User: My target is a Halomicroarcula salinisoli protein annotated as a Tat (twin-arginine translocation) pathway signal sequence, possibly just one domain of it.

Target sequence: MDRREYLTGVSVATATVIAGCLGGSEQFNNFENGLKDNNVDIENVANEERRWVLEYVPRGEGQERINELGEILRIYSDTVPTQEENEDHRRLDIIPLEADGSRSGSLEVDADSARAFRNDEISEEEYIFDVISGSIS

Starting minibinder, 92 residues: ESLVELTRRLAREENIDAKIEERNYEIPGYEEGGAVSFRAGRVRIELEVERDDIVLRIRQDERLEPFPIDRENKLFAVRLFLHVVRRAQALQ

Where does the binder sit?

Model: The structures and the effects of every edit are inferred from computer prediction, not measured. The site centres on a target helix carrying E125, F129, D130, I132 and S133, followed by a tail ending in I136 and S137. Target residues 61–66 and 103–107 lie alongside. The binder faces this surface with helix 2 and strands 3 to 5. Each candidate is compared with the parent sequence, meaning the best design so far.

User: What does Q60F do in the binder's strand 4?

Model: It is predicted to bind worse. Q60 rests against target I136 and hydrogen-bonds to the backbone of target S137. Phenylalanine cannot make that bond and only grazes target S135 and I136, which probably explains the loss.

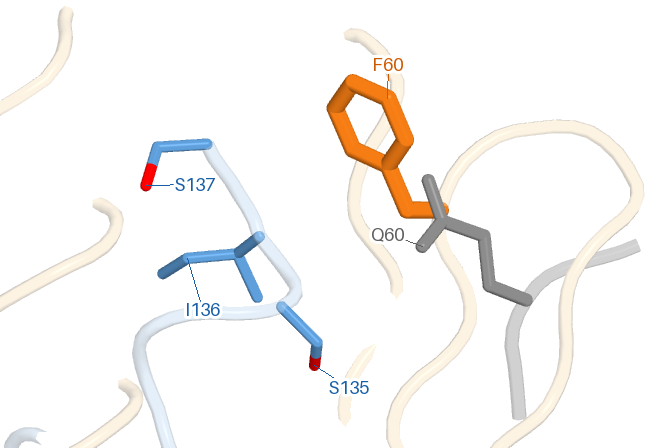
Q60F beside target S135, I136 and S137, with the old side chain gray, the new one orange and target residues blue. These views use one predicted model apiece and draw its polar contacts as dashes; some don't hold up in repeat predictions, and the text doesn't count them.

User: And Q60Y?

Model: This candidate also underperforms in silico. Despite its hydroxyl, tyrosine does not recover the bond to target S137, and it merely brushes S135 and I136. Slender, flexible glutamine seems to suit the target's tail better than either ring.

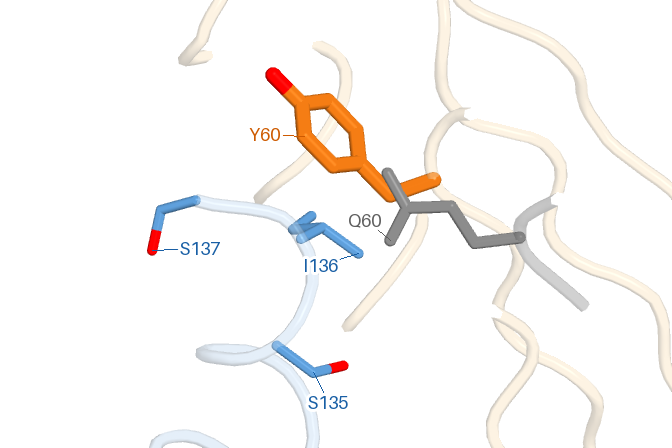
Q60Y with target S135, I136 and S137.

User: What about P68G in strand 5?

Model: Predicted affinity is higher, so P68G enters the parent sequence. Proline sits against target G62, whereas glycine makes only faint contact with target G62, Q63 and I66. Those contacts don't explain the gain. Glycine does add flexibility and a backbone NH, which may help the strand settle against the target.

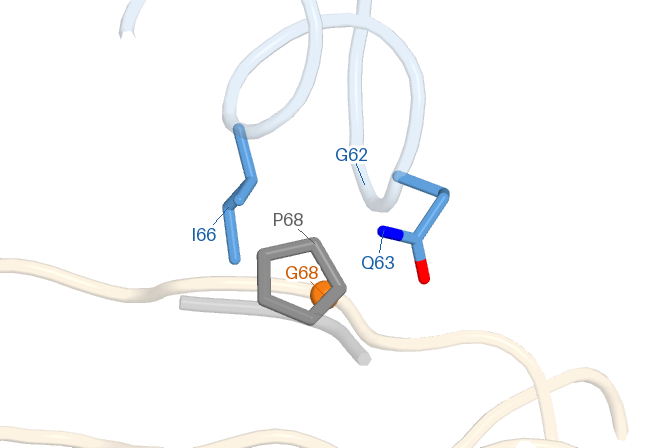
P68G near target G62, Q63 and I66.

User: How do V43I, F76V, R79F and L91E fare together?

Model: The candidate is expected to be a far weaker binder, and it has no reliable placement on the target. In the parent sequence, V43 and L91 meet target I136, F76 and R79 cover target F129, and R79 forms a salt bridge with target E125. Losing that charge pair, shrinking F76 or putting an acid beside isoleucine could each hurt.

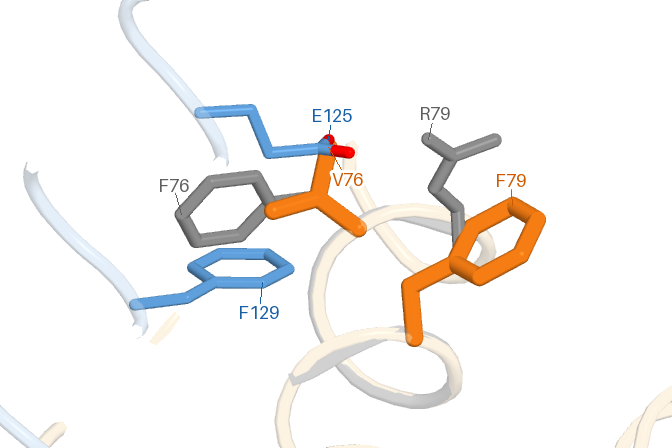
R79F and F76V laid onto the parent's pose, with target E125 and F129.

User: What happens with D70S, R79K and L80F?

Model: Predicted affinity is much lower. Yet S70 keeps the backbone hydrogen bond to target Q63, though it loses the packing there. K79 still pairs with target E125, and F80 still meets target F129 and I132. Further along helix 2, V84 loses target S133, while R87 loses target I136 and gains a bond to the S133 backbone. The bulkier F80 may shift the helix, but its effect isn't isolated.

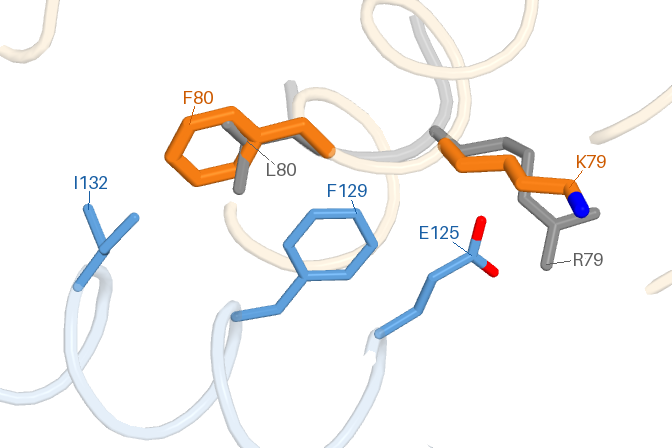
R79K and L80F with target E125, F129 and I132.

User: And V84L, in helix 2?

Model: Predicted binding is about the same, so the parent sequence keeps valine. V84 contacts target S133, while leucine also reaches I132 and I136, and binder I58 closes onto target I136. There seems to be room for a larger side chain, but the extra contact brings no clear benefit.

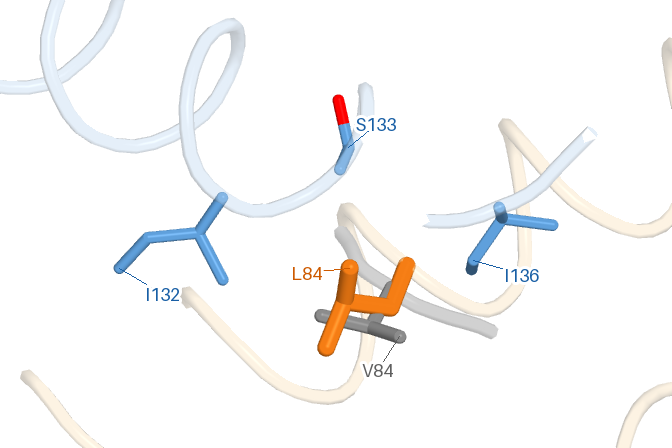
V84L among target I132, S133 and I136.

User: What comes of E65D, F67L, F76I and L91F?

Model: They underperform badly in silico, leaving no trustworthy arrangement of the complex. Beforehand, F67 lies against target I66 and I132, F76 against target F129, and L91 against the target's tail, while E65 makes little contact. Smaller aliphatic side chains may fail to fill the space of the two rings, though the other edits could contribute.

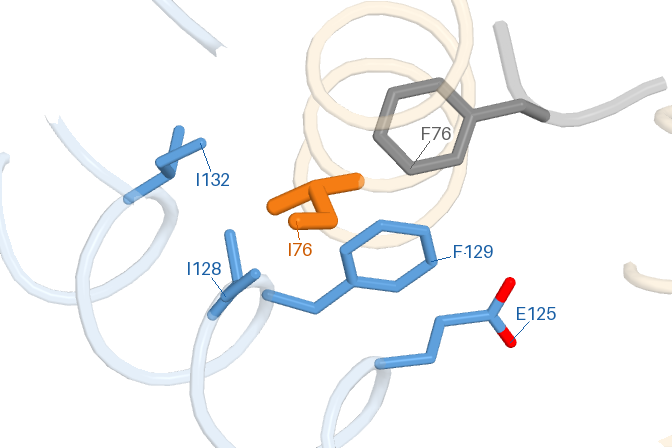
F76I laid onto the parent's pose, with target E125, I128, F129 and I132.

User: How does V43F in strand 3 do?

Model: It is expected to be a weaker binder. Both side chains contact target I136, and binder R42 even gains a hydrogen bond to the backbone of target S137. The contacts leave the decline unexplained, though the ring may fit less comfortably than compact valine.

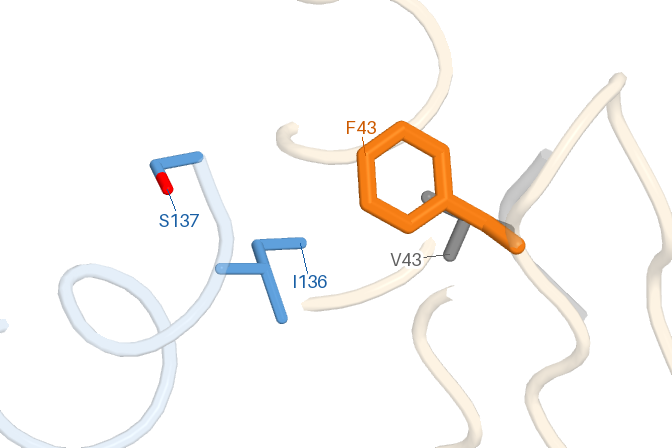
V43F beside target I136 and S137.

User: What about I58L, E65D, R79I and A88I?

Model: This candidate is predicted to bind far worse, and its position is too uncertain to read new contacts. I58, E65 and A88 only skim the target in the parent sequence. R79 engages target E125 and F129, so losing its charge is a plausible cause, although added bulk at binder position 88 could also matter.

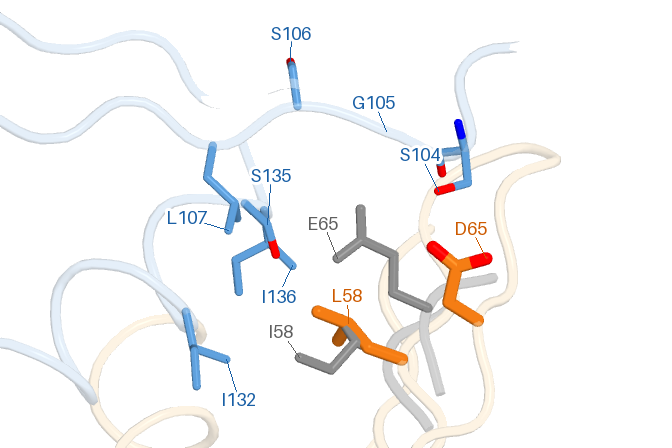
E65D and I58L laid onto the parent's pose, with target S104 to L107, I132, S135 and I136.

User: And D70S, N73Q, R79L and A88S?

Model: Predicted affinity is again far lower, with no dependable complex. The binder's loop residues D70 and N73 normally hydrogen-bond to target Q63, and A88 lies at the fringe of target I136. The edits may disturb that loop, and leucine cannot replace R79's salt bridge to target E125.

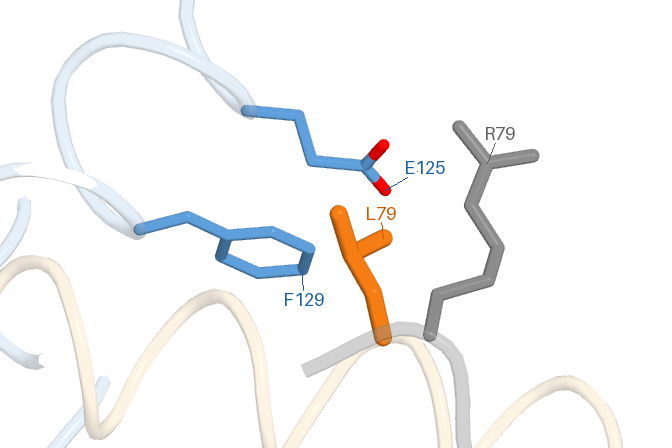
R79L laid onto the parent's pose, with target E125 and F129.

User: What do R63I, G68A, L80A and R87A give?

Model: They give a much weaker binder in the predictions. A80 keeps target F129 but loses I132, while A87 loses target I136 and scarcely reaches S133. Binder I63 gives up a faint contact with target S135, and A68 touches as lightly as glycine did. Binder I58 takes over from Q60 against target I136, and Q60 gains a bond to target S137. Trimming two long helix side chains probably leaves the interface underfilled, though losing glycine may count too.

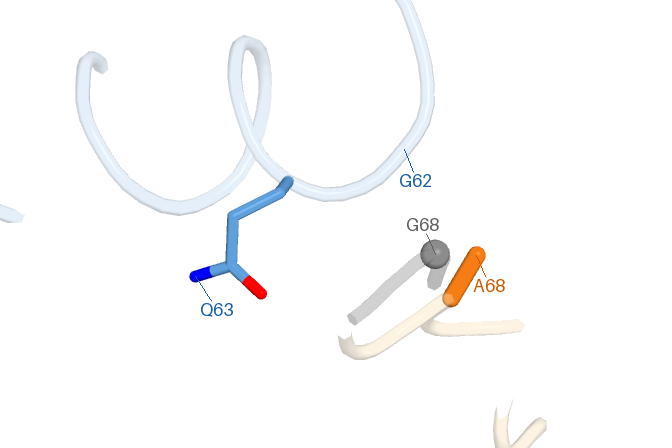
G68A near target G62 and Q63.

User: What does L80R do alone?

Model: It underperforms severely in silico, and no credible bound arrangement emerges. L80 nestles against target F129 and I132, in the middle of the hydrophobic patch. Arginine would bring a long, charged side chain there, which is probably costly to bury.

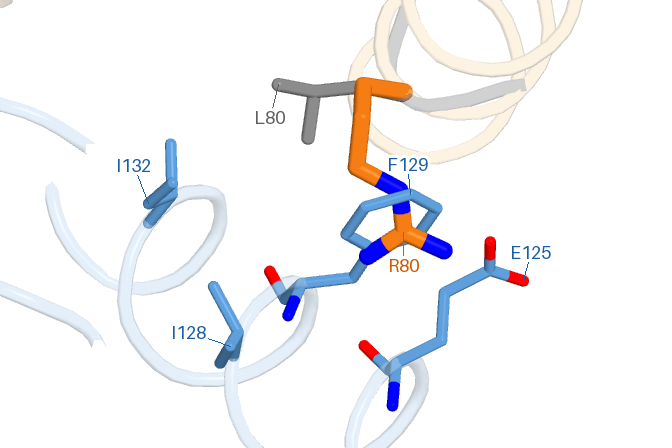
L80R laid onto the parent's pose, with target E125, I128, F129 and I132.

User: And V43E?

Model: Predicted affinity is much lower. Glutamate hardly reaches target I136, which valine contacted directly. Binder Q60 and R87 also lose that residue, although V84 picks it up, and Q60's bond to the target S137 backbone disappears. Together with V43F, this suggests that the position needs something both small and nonpolar.

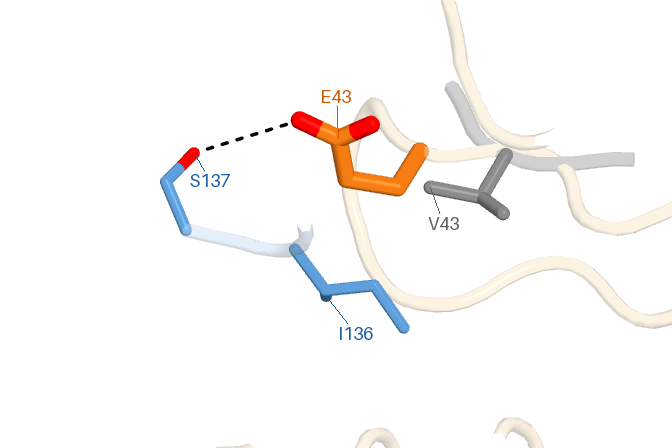
V43E with target I136 and S137.

User: How about N73S, H83N and A88S?

Model: The candidate is predicted to bind much worse. S73 loses the hydrogen bond to target Q63. N83 stays against target F129 but bonds to target S133 instead of D130, and binder position 88 remains marginal. The shorter side chains may be missing useful polar partners, but their effects can't be separated.

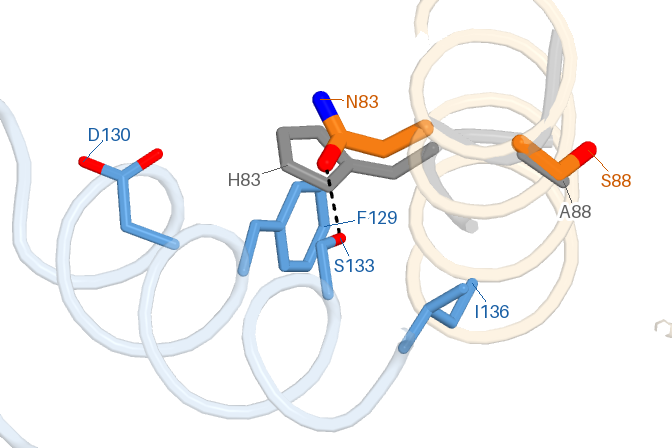
H83N and A88S with target F129, D130, S133 and I136.

User: What happens with F67Q, F76I, R79Q and L91F?

Model: A far weaker binder is expected, with no well-defined position on the target. The edits remove the ring facing target I66 and I132, the ring on target F129 and the charge paired with target E125, while adding bulk by the tail. The combined loss of nonpolar cover and charge pairing is a likely reason.

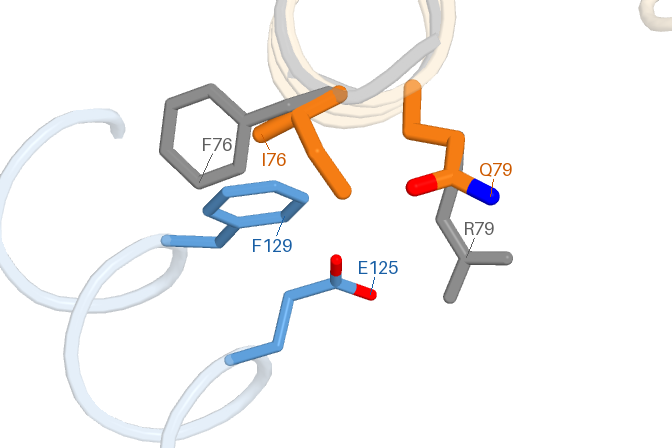
R79Q and F76I laid onto the parent's pose, with target E125 and F129.

User: And I58S, F76L, L80V and L91F?

Model: This set underperforms by a wide margin in silico, and its new contacts can't be trusted. F76 and L80, both on target F129, become smaller. I58, near target I132 and I136, turns polar, and L91 grows beside the tail. Staying hydrophobic may not be enough in helix 2, though I58S could also unsettle the binder itself.

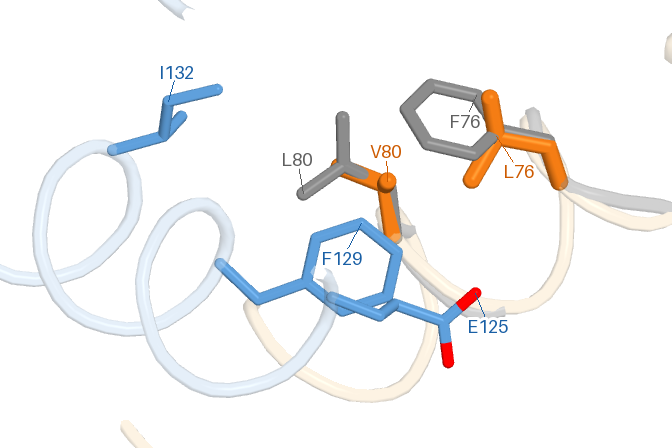
L80V and F76L laid onto the parent's pose, with target E125, F129 and I132.

User: What do E65M, H83K and R87K do?

Model: The candidate outperforms the parent sequence in silico, and all three edits carry forward. Where E65 in strand 5 only skimmed the surface, methionine lies against target G105, S106 and L107. K83 keeps target F129 and turns the hydrogen bond with target D130 into a salt bridge, while K87 retains target S133 and I136. Binder P66 also gains packing and a backbone hydrogen bond with target R65. Both the nonpolar contact and the charge pair plausibly help, but neither is tested alone.

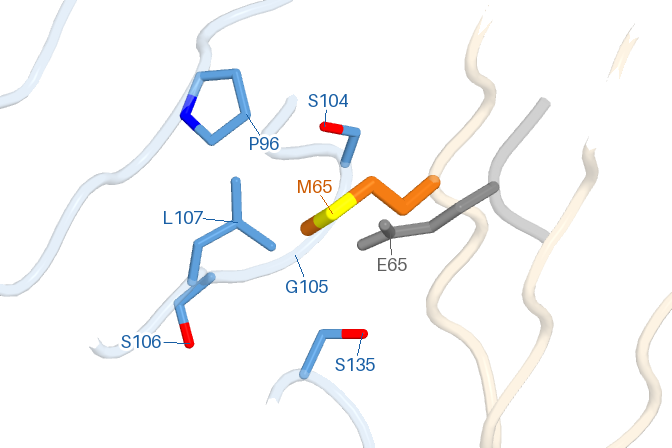
E65M with target P96, S104 to L107 and S135.

User: What about R63L, P66W, D70Q and L80T?

Model: Predicted affinity is far lower, and the binder's placement becomes uncertain. In the parent sequence, R63 meets target G105, P66 meets target R65, D70 bonds to target Q63, and L80 contacts target F129 and I132. A small, polar threonine in that hydrophobic patch is one suspect, and the bulky tryptophan is another.

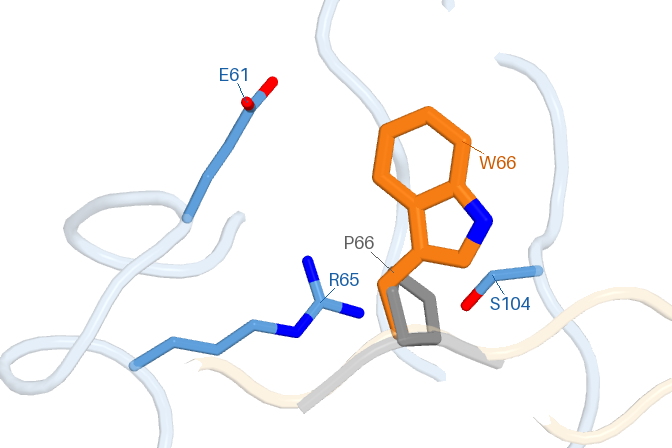
P66W laid onto the parent's pose, with target E61, R65 and S104.

User: And N15G, P28E, P66V and E72K?

Model: This candidate is predicted to bind better, so its edits are kept. Binder loop positions 15, 28 and 72 have no consistent target contact before or after. V66 only brushes target R65, losing proline's packing and backbone bond, and M65 loses target S106. The contacts don't account for the gain, which might involve backbone flexibility or surface charge.

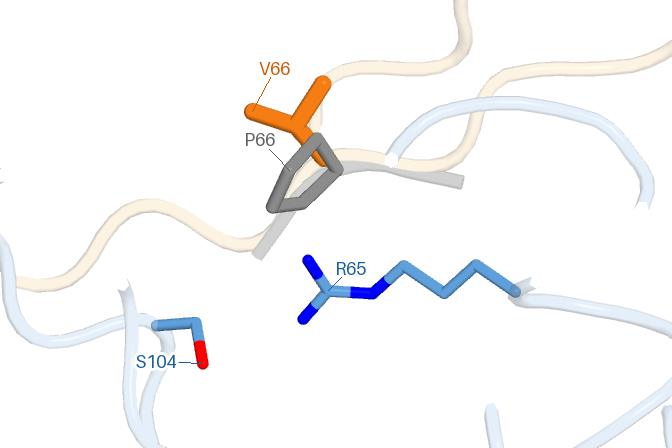
P66V near target R65 and S104.

User: Which design is best overall?

Model: That last candidate, which is expected to be a far stronger binder than the start. It carries N15G, P28E, E65M, P66V, P68G, E72K, H83K and R87K.

Final sequence: ESLVELTRRLAREEGIDAKIEERNYEIEGYEEGGAVSFRAGRVRIELEVERDDIVLRIRQDERLMVFGIDRKNKLFAVRLFLKVVRKAQALQ

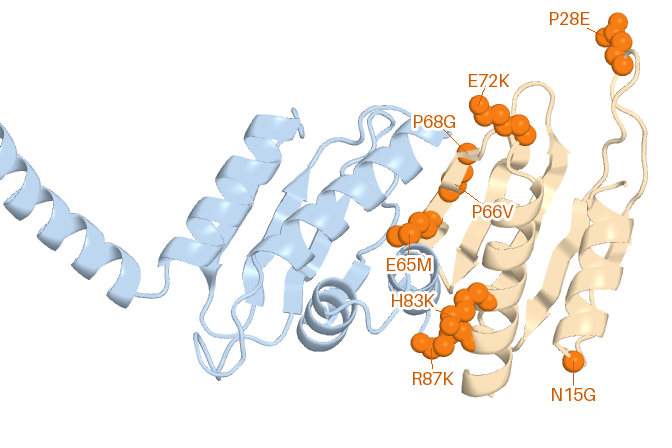
The final complex, with the target pale blue, the binder pale orange and side chains that differ from the start as orange spheres.

User: So what does this target want from a binder?

Model: The predictions favor a closely fitted hydrophobic centre, with aromatic F67 and F76 and aliphatic L80 covering target I66, F129 and I132. Around target S133 and I136, they favor small, nonpolar V43, valine or leucine at 84, and the longer side chains of K87 and L91. Q60 adds a hydrogen bond to the target S137 backbone.

Polar partners border that centre. Positive side chains at binder positions 79 and 83 pair with target E125 and D130, while D70 and N73 bond to target Q63. Glycine is favored at 68, where the final design makes backbone hydrogen bonds with target E61 and Q63. M65 extends the contact to target G105 and L107.

Single edits argue against aromatic rings at 43 or 60, an acid at 43 and arginine at 80. The predictions also disfavor candidates that shrink F67, F76 or L80 or remove the charge at 79, although that evidence comes only from combined edits.